# Side-chain swaps in a nanobody designed against a DUF2190 protein

Target, a DUF2190 domain-containing protein from Eubacteriales: MSKISFDGIGEVVATFTCGADVKAGQVVKASGNGAVDKCGDGERFCGVALTAEDGYAAVQVAGLVKVAAAEGVAVGWNKLLADGTGGVKKDSASPATGGDYLVISVDSDGAVVRL

Starting nanobody (VHH): QVQLVESGGGLVQAGGSLRLSCAASGFTGRIIRMGWYRQAPGKQRELVAAIFVGDRIKYADFVKGRFTISRGNAKNTVYLQMNSLSVEDTAVYYCATITVRRIFIKREDYWGQGTQVTVSS

Co-folded model of the target and the binder:
Amino acid sequence: MSKISFDGIGEVVATFTCGADVKAGQVVKASGNGAVDKCGDGERFCGVALTAEDGYAAVQVAGLVKVAAAEGVAVGWNKLLADGTGGVKKDSASPATGGDYLVISVDSDGAVVRL
Amino acid sequence: QVQLVESGGGLVQAGGSLRLSCAASGFTGRIIRMGWYRQAPGKQRELVAAIFVGDRIKYADFVKGRFTISRGNAKNTVYLQMNSLSVEDTAVYYCATITVRRIFIKREDYWGQGTQVTVSS
Repeated sequence: MSKISFDGIGEVVATFTCGADVKAGQVVKASGNGAVDKCGDGERFCGVALTAEDGYAAVQVAGLVKVAAAEGVAVGWNKLLADGTGGVKKDSASPATGGDYLVISVDSDGAVVRL
Repeated sequence: QVQLVESGGGLVQAGGSLRLSCAASGFTGRIIRMGWYRQAPGKQRELVAAIFVGDRIKYADFVKGRFTISRGNAKNTVYLQMNSLSVEDTAVYYCATITVRRIFIKREDYWGQGTQVTVSS
């Protein structure tokens, strides 16, 4: 079957200071001026760490990125929150507090999310 | 094909200066970091200076204002201006680049072959 293919167009990446718990591939939250930290379960996220070492993280804050995704995250619009493990989960609360994200593909390795 | 070409190393007397350069080409991912590392005999390789995406800069503590990393007019060229050199700065200096493949967050590290800096007393 055919599938849509996208490649990094329109991405925005900046370098932030980060705590030692931030790891590449994880969603992160703003934690101060020019700083990010690991998200806890149920938190909103500002982007995805592409690298994290030496006290700095390169964080993608816009564009398409693949992240680990819990069951229930599907192609289409989702309200998403961090799942506490570095991935994302669907916000099922009423009312929901998660941000609105377009998910363009899902597979066993995760979901491609438009940030 | 990724290539990192270093130049500018050599022999210099203590108190002197050298300018290293590195030209990088052939990358297919987004460059996250370009920088300089060094390895002295009997020591582990250590960071000297790095320019990150967005132009934040980190220096190792031992630099103490003596070295300056900068970009050249070509985006994939970086320089290391080394002033007030001492015998402790004697090492092989390596240019290094970290890239991340778009969307899938695959990190790739590339290293030059190194350029020798020798500081005589």

The site lay mostly on the target's β-strands. It combined a hydrophobic patch (Leu50, Leu64, Val65, Val112), a surface formed by Val13, Thr15 and Tyr56, and two acidic pairs (Asp7/Glu11 and Glu53/Asp54). Residues are numbered sequentially along each chain rather than by an antibody scheme. All structures and outcomes came from computational prediction, and none was measured in an experiment.

## 1. Arg107→Pro

This CDR3 swap gave a much poorer predicted binder than the starting nanobody. Arg107 had formed a salt bridge with target Glu53, and the mutant could not be placed reliably on the target. Proline removes the charge and restricts the backbone, either of which may have mattered.

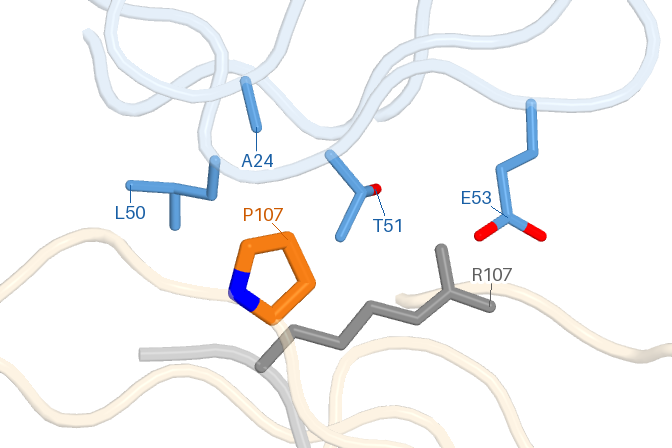
Arg107→Pro near target Ala24, Leu50, Thr51 and Glu53, with the old side chain gray, the new one orange and target residues blue. Here and below, any dashes link polar atoms that lie close in one sampled model; some don't hold up in repeat predictions, and the text doesn't count them.

## 2. Phe52→Tyr + Arg56→Val

Together, these CDR2 swaps were predicted to stabilize the complex, and the mutant became the parent sequence. Both positions still lay against target Thr15 and Tyr56, although the hydrogen bonds from Arg56 to the backbone of target Thr15 and Gly34 disappeared. A compact valine may suit this surface better than a flexible arginine, but its effect was not separated from that of the tyrosine.

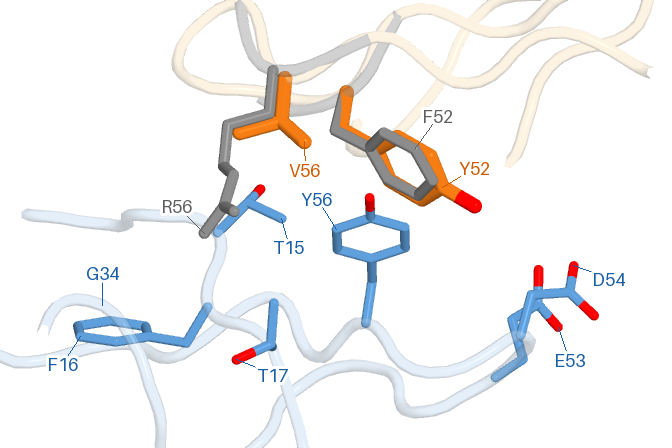
Phe52→Tyr + Arg56→Val, with target residues including Thr15, Gly34 and Tyr56.

## 3. Val56→Phe + Ile103→Asp

The double mutant was expected to be a much weaker binder than the parent sequence. Val56 had rested on target Thr15 and Tyr56, while Ile103 in CDR3 had sat among target Phe6, Leu64, Val65 and Val112. No dependable arrangement emerged for the mutant. A carboxylate in that hydrophobic patch was a plausible cause, though the bulkier Phe56 may have contributed.

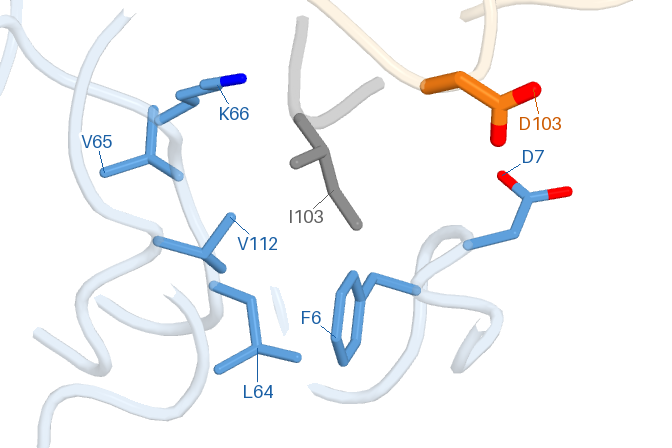
Ile103→Asp, with the mutant overlaid on the parent's pose, near target Phe6, Leu64, Val65, Lys66 and Val112.

## 4. Ile98→Thr

Threonine at this CDR3 position was predicted to destabilize the complex severely. Ile98 had only grazed target Thr51 and Glu53, yet the mutant's binding mode became uncertain. The contacts did not explain so large an effect; the isoleucine may have helped to support the loop.

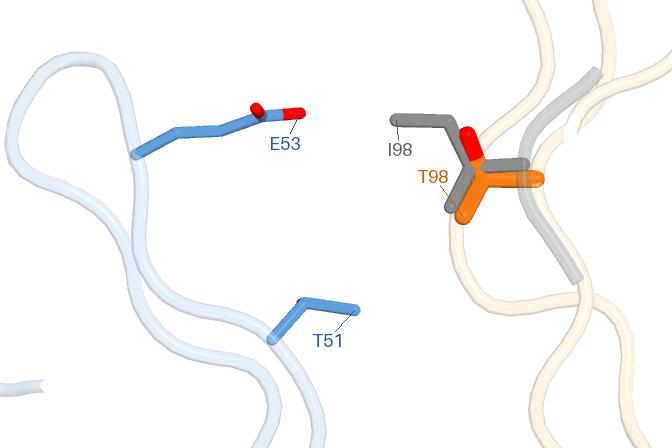
Ile98→Thr beside target Thr51 and Glu53.

## 5. Val56→Ile

Predicted binding was essentially unchanged, and Val56 was retained. Isoleucine met the same target residues, Thr15 and Tyr56, while binder Arg30 lost its packing against target Glu11. The extra carbon appeared to be tolerated without offering a net gain.

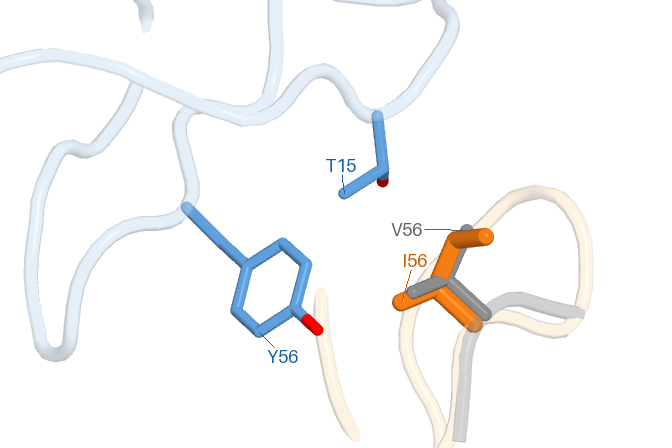
Val56→Ile beside target Thr15 and Tyr56.

## 6. Arg102→Lys

This CDR3 mutant was a poorer predicted binder. Arg102 had lain against target Asp7 and Glu11 and formed a salt bridge with the latter, whereas lysine only brushed Asp7. Charge alone seemed insufficient, perhaps because arginine's longer reach and broad guanidinium group engage the acidic loop more readily.

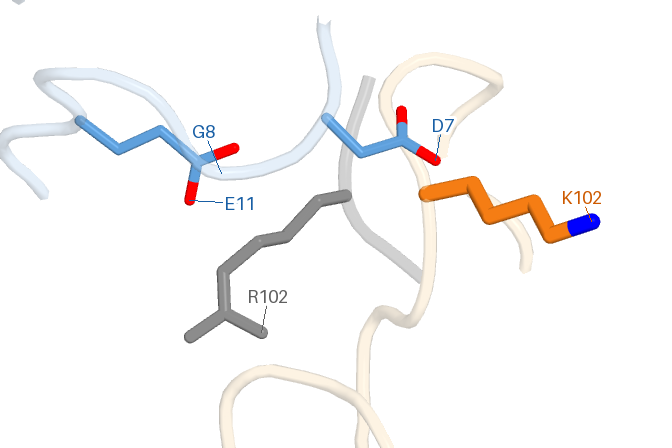
Arg102→Lys near target Asp7, Gly8 and Glu11.

## 7. Arg102→Lys + Ile103→Phe

The pair was expected to make a weaker binder than the parent sequence. Here Lys102 did keep the salt bridge to target Glu11, and it hydrogen-bonded to the backbone of target Phe6. Phe103 still touched target Phe6 and Val112 but lost Leu64, Val65 and the backbone hydrogen bond with Lys66. Binder Arg30 also stopped packing against target Glu11. The ring may have fitted the patch less well than isoleucine, although the lysine swap had been unfavorable by itself.

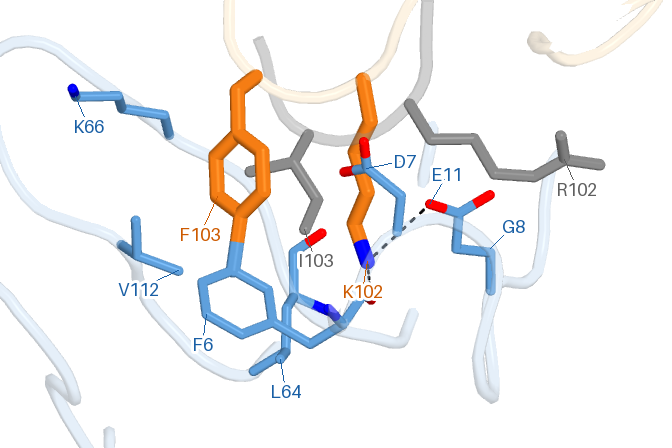
Arg102→Lys + Ile103→Phe, with target residues including Phe6, Glu11, Leu64, Lys66 and Val112.

## 8. Arg33→Tyr + Ile98→Leu

These swaps were predicted to destabilize the complex greatly. Arg33 in CDR1 had formed salt bridges with target Glu53 and Asp54, and Ile98 had lightly touched target Thr51 and Glu53. The mutant had no trustworthy placement. Neutral tyrosine cannot replace those ion pairs, but position 98 had already proved sensitive, so either swap could have been responsible.

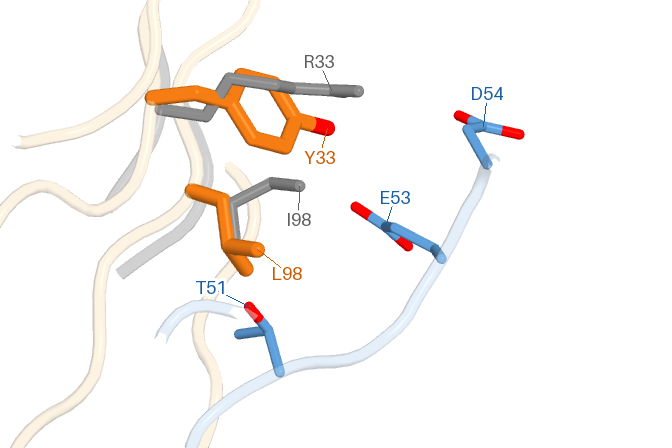
Arg33→Tyr + Ile98→Leu near target Thr51, Glu53 and Asp54.

## 9. Ile98→Gln

Glutamine produced a much poorer predicted binder. As with threonine, the slight contact of Ile98 with target Thr51 and Glu53 gave way to an ill-defined complex. Similar results from two differently shaped, neutral polar residues suggested that the hydrophobic character of isoleucine mattered.

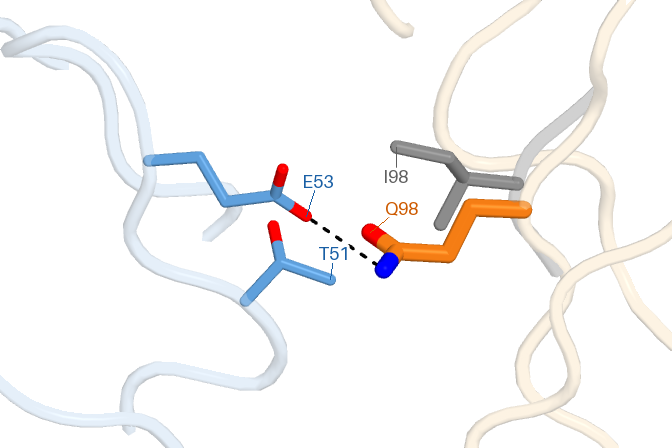
Ile98→Gln beside target Thr51 and Glu53.

## 10. Lys58→Leu

This CDR2 mutant was a comparable predicted binder and was not carried forward. Leucine kept the lysine's contact with target Tyr56 and added one with target Asp54. The positive charge therefore seemed dispensable here, and the additional contact brought no evident benefit.

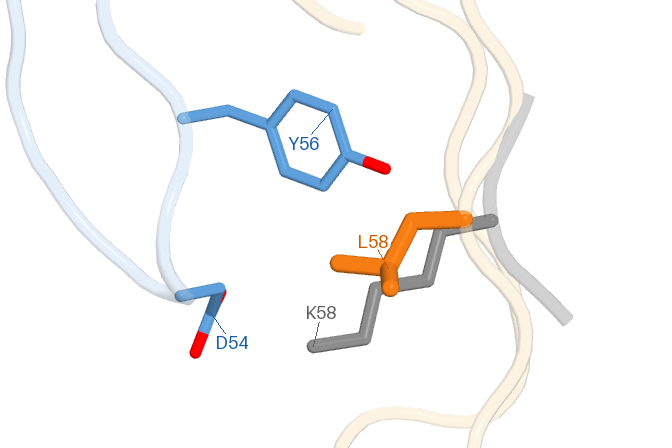
Lys58→Leu beside target Asp54 and Tyr56.

## 11. Arg33→Tyr + Arg107→Lys

The mutant was expected to be a far weaker binder. Both arginines had paired with target Glu53, and Arg33 with target Asp54 as well; without them, the nanobody's position on the target was unresolved. Disruption of this charge cluster was a likely cause, although neither swap was tested alone.

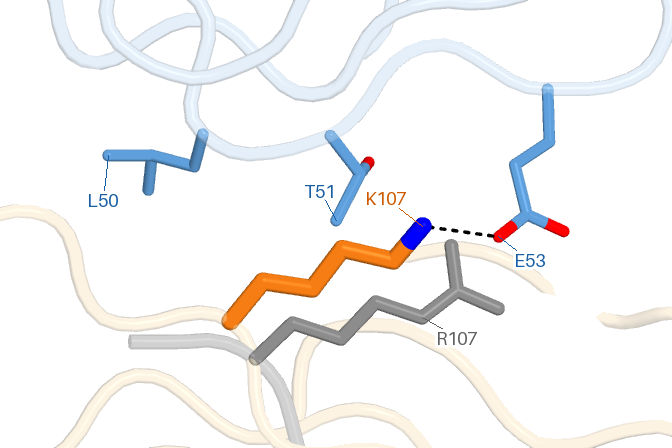
Arg107→Lys near target Leu50, Thr51 and Glu53.

## 12. Gly54→Asp

This CDR2 swap yielded a better predicted binder and entered the parent sequence. Glycine had made no persistent target contact. The aspartate settled against target Ala14 and Thr15 and hydrogen-bonded to both the backbone and the side chain of Thr15. A short carboxylate is well suited to accepting such bonds, which probably explained the gain.

Other contacts shifted too. Binder Leu47, Val53 and Ile98 gained packing against target Asp54, Val13 and Thr51, respectively. Binder Arg30 and Ile32 lost their respective contacts with target Val13 and Ala58, and binder Val53 gave up its backbone hydrogen bond to target Thr15.

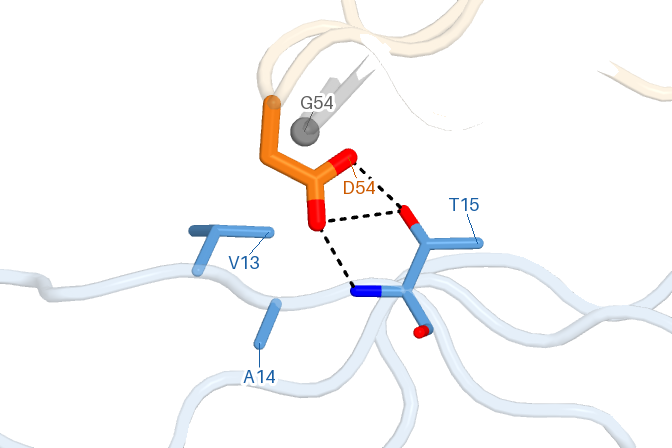
Gly54→Asp beside target Val13, Ala14 and Thr15.

## 13. Tyr52→Asp + Arg102→Asn

The two swaps were predicted to destabilize the complex sharply. Tyr52 had covered target Thr15 and Tyr56 and hydrogen-bonded to Glu53. Arg102 had formed salt bridges with target Asp7 and Glu11 and a hydrogen bond with Gln60. The mutant could not be positioned with any certainty. Both replacements were shorter and made the binder more negative near acidic target residues, so both may have contributed.

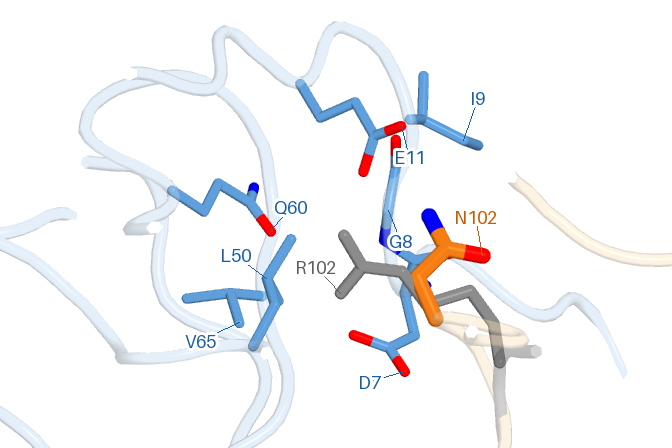
Arg102→Asn, with the mutant overlaid on the parent's pose, near target residues including Asp7, Gly8, Glu11 and Gln60.

## 14. Ile98→Lys

With lysine here, the nanobody was expected to be a weaker binder. Lys98 preserved the contacts with target Thr51 and Glu53 and added a salt bridge to Glu53. However, binder Arg107 lost its own bridge to that glutamate and instead touched target Ala24. The new ion pair appeared to displace an existing one rather than add to it.

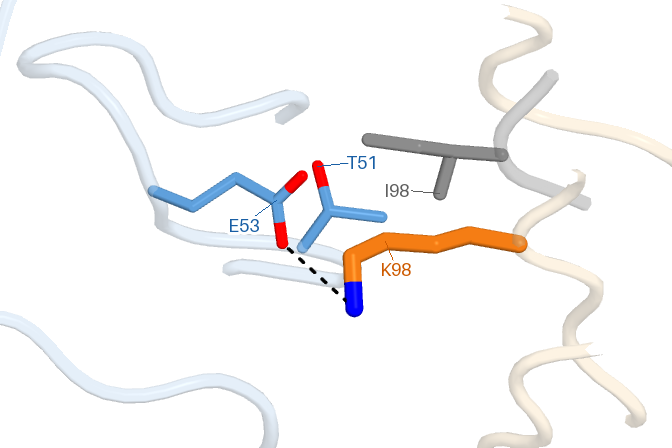
Ile98→Lys beside target Thr51 and Glu53.

## 15. Val53→Ile + Phe104→Val

This mutant was a better predicted binder, and both swaps were kept. Ile53 in CDR2 stayed on target Val13, while Val104 in CDR3 retained target Lys66 but no longer reached Asp109. The neighboring binder residue Ile103 regained its contact with target Leu64 and its backbone hydrogen bond with Lys66, and binder Ile98 lost contact with target Thr51. Valine favors an extended backbone and may have eased pairing with the target strand, but the larger Ile53 could also have helped.

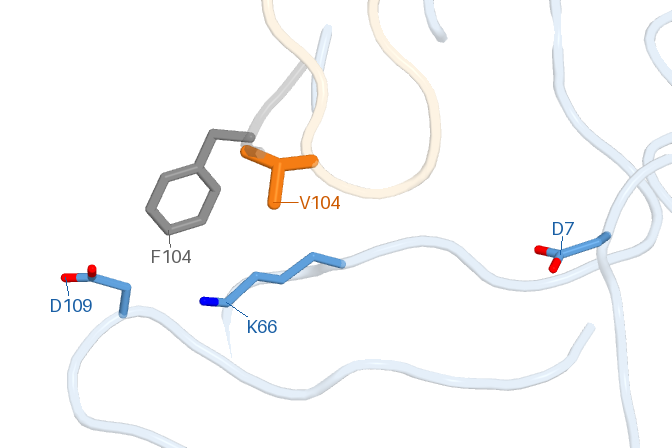
Phe104→Val near target Asp7, Lys66 and Asp109.

## 16. Lys58→Tyr + Ile103→Glu

A much poorer predicted binder resulted. Tyr58 lay against target Tyr56, as lysine had. Glu103, by contrast, touched only target Phe6, abandoning Leu64, Val65, Val112 and the backbone hydrogen bond with Lys66. Binder Val104 also left target Lys66, and binder Ile105 picked up target Gly25. The pattern pointed to a charge being excluded from the hydrophobic patch, although the glutamate was not tested alone.

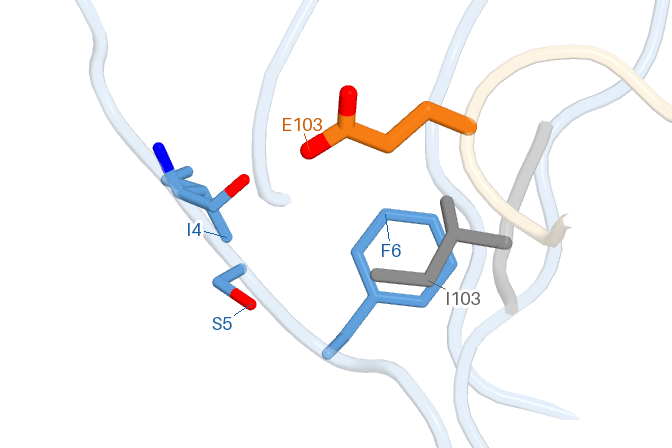
Ile103→Glu, with the parent binder overlaid on the new pose, near target Ile4, Ser5 and Phe6.

## 17. Gly29→Asp

This CDR1 swap was predicted to stabilize the complex and was adopted. Neither glycine nor aspartate made a lasting target contact, so direct interactions did not explain the gain. Elsewhere, binder Tyr52 gained a hydrogen bond to target Glu53 and binder Ile98 gained packing against it, suggesting an indirect effect on how the loops sat.

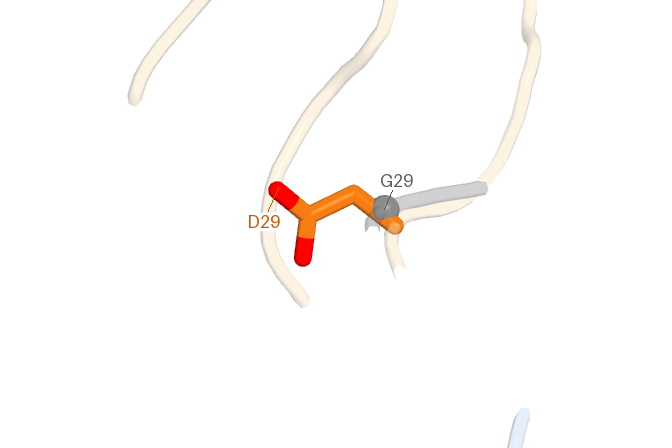
Gly29→Asp, with no target residue close enough to be drawn.

## Final design and the target's preferences

The best design carried Gly29→Asp + Phe52→Tyr + Val53→Ile + Gly54→Asp + Arg56→Val + Phe104→Val. It was expected to be a much stronger binder than the starting nanobody, and its interface was modelled with confidence.

Final sequence: QVQLVESGGGLVQAGGSLRLSCAASGFTDRIIRMGWYRQAPGKQRELVAAIYIDDVIKYADFVKGRFTISRGNAKNTVYLQMNSLSVEDTAVYYCATITVRRIVIKREDYWGQGTQVTVSS

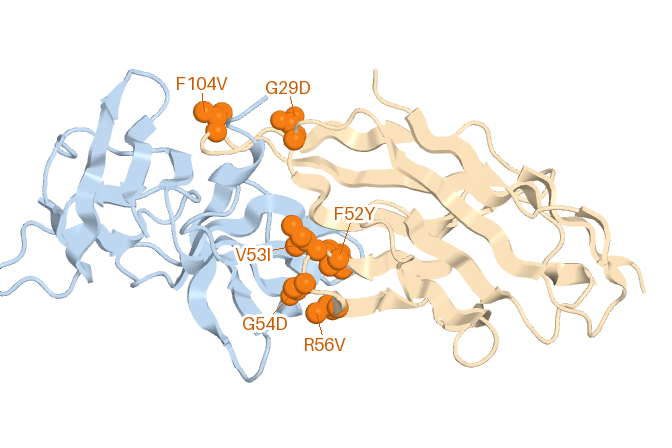
The whole final complex, with the target pale blue, the binder pale orange and side chains that differ from the start as orange spheres.

The predictions favored arginines facing the acidic pairs: binder Arg33 and Arg107 at target Glu53/Asp54, and binder Arg102 at target Asp7/Glu11, alongside the unvaried Arg30. On the hydrophobic patch they favored aliphatic Ile103, flanked by the unvaried Val100 and Ile105, with its backbone bonded to target Lys66. In CDR2, the preferred combination was an aspartate at position 54 to hydrogen-bond with target Thr15, an aromatic residue at 52 and branched aliphatic residues at 53 and 56. Binder position 58 accepted either lysine or leucine.

The predictions disfavored shortening or neutralizing the arginines at binder positions 33, 102 and 107, and placing an acidic or aromatic residue at 103, although the evidence for 33 and 103 came only from double mutants. They also disfavored polar or charged replacements for binder Ile98, which mattered more than its modest contact with the target suggested.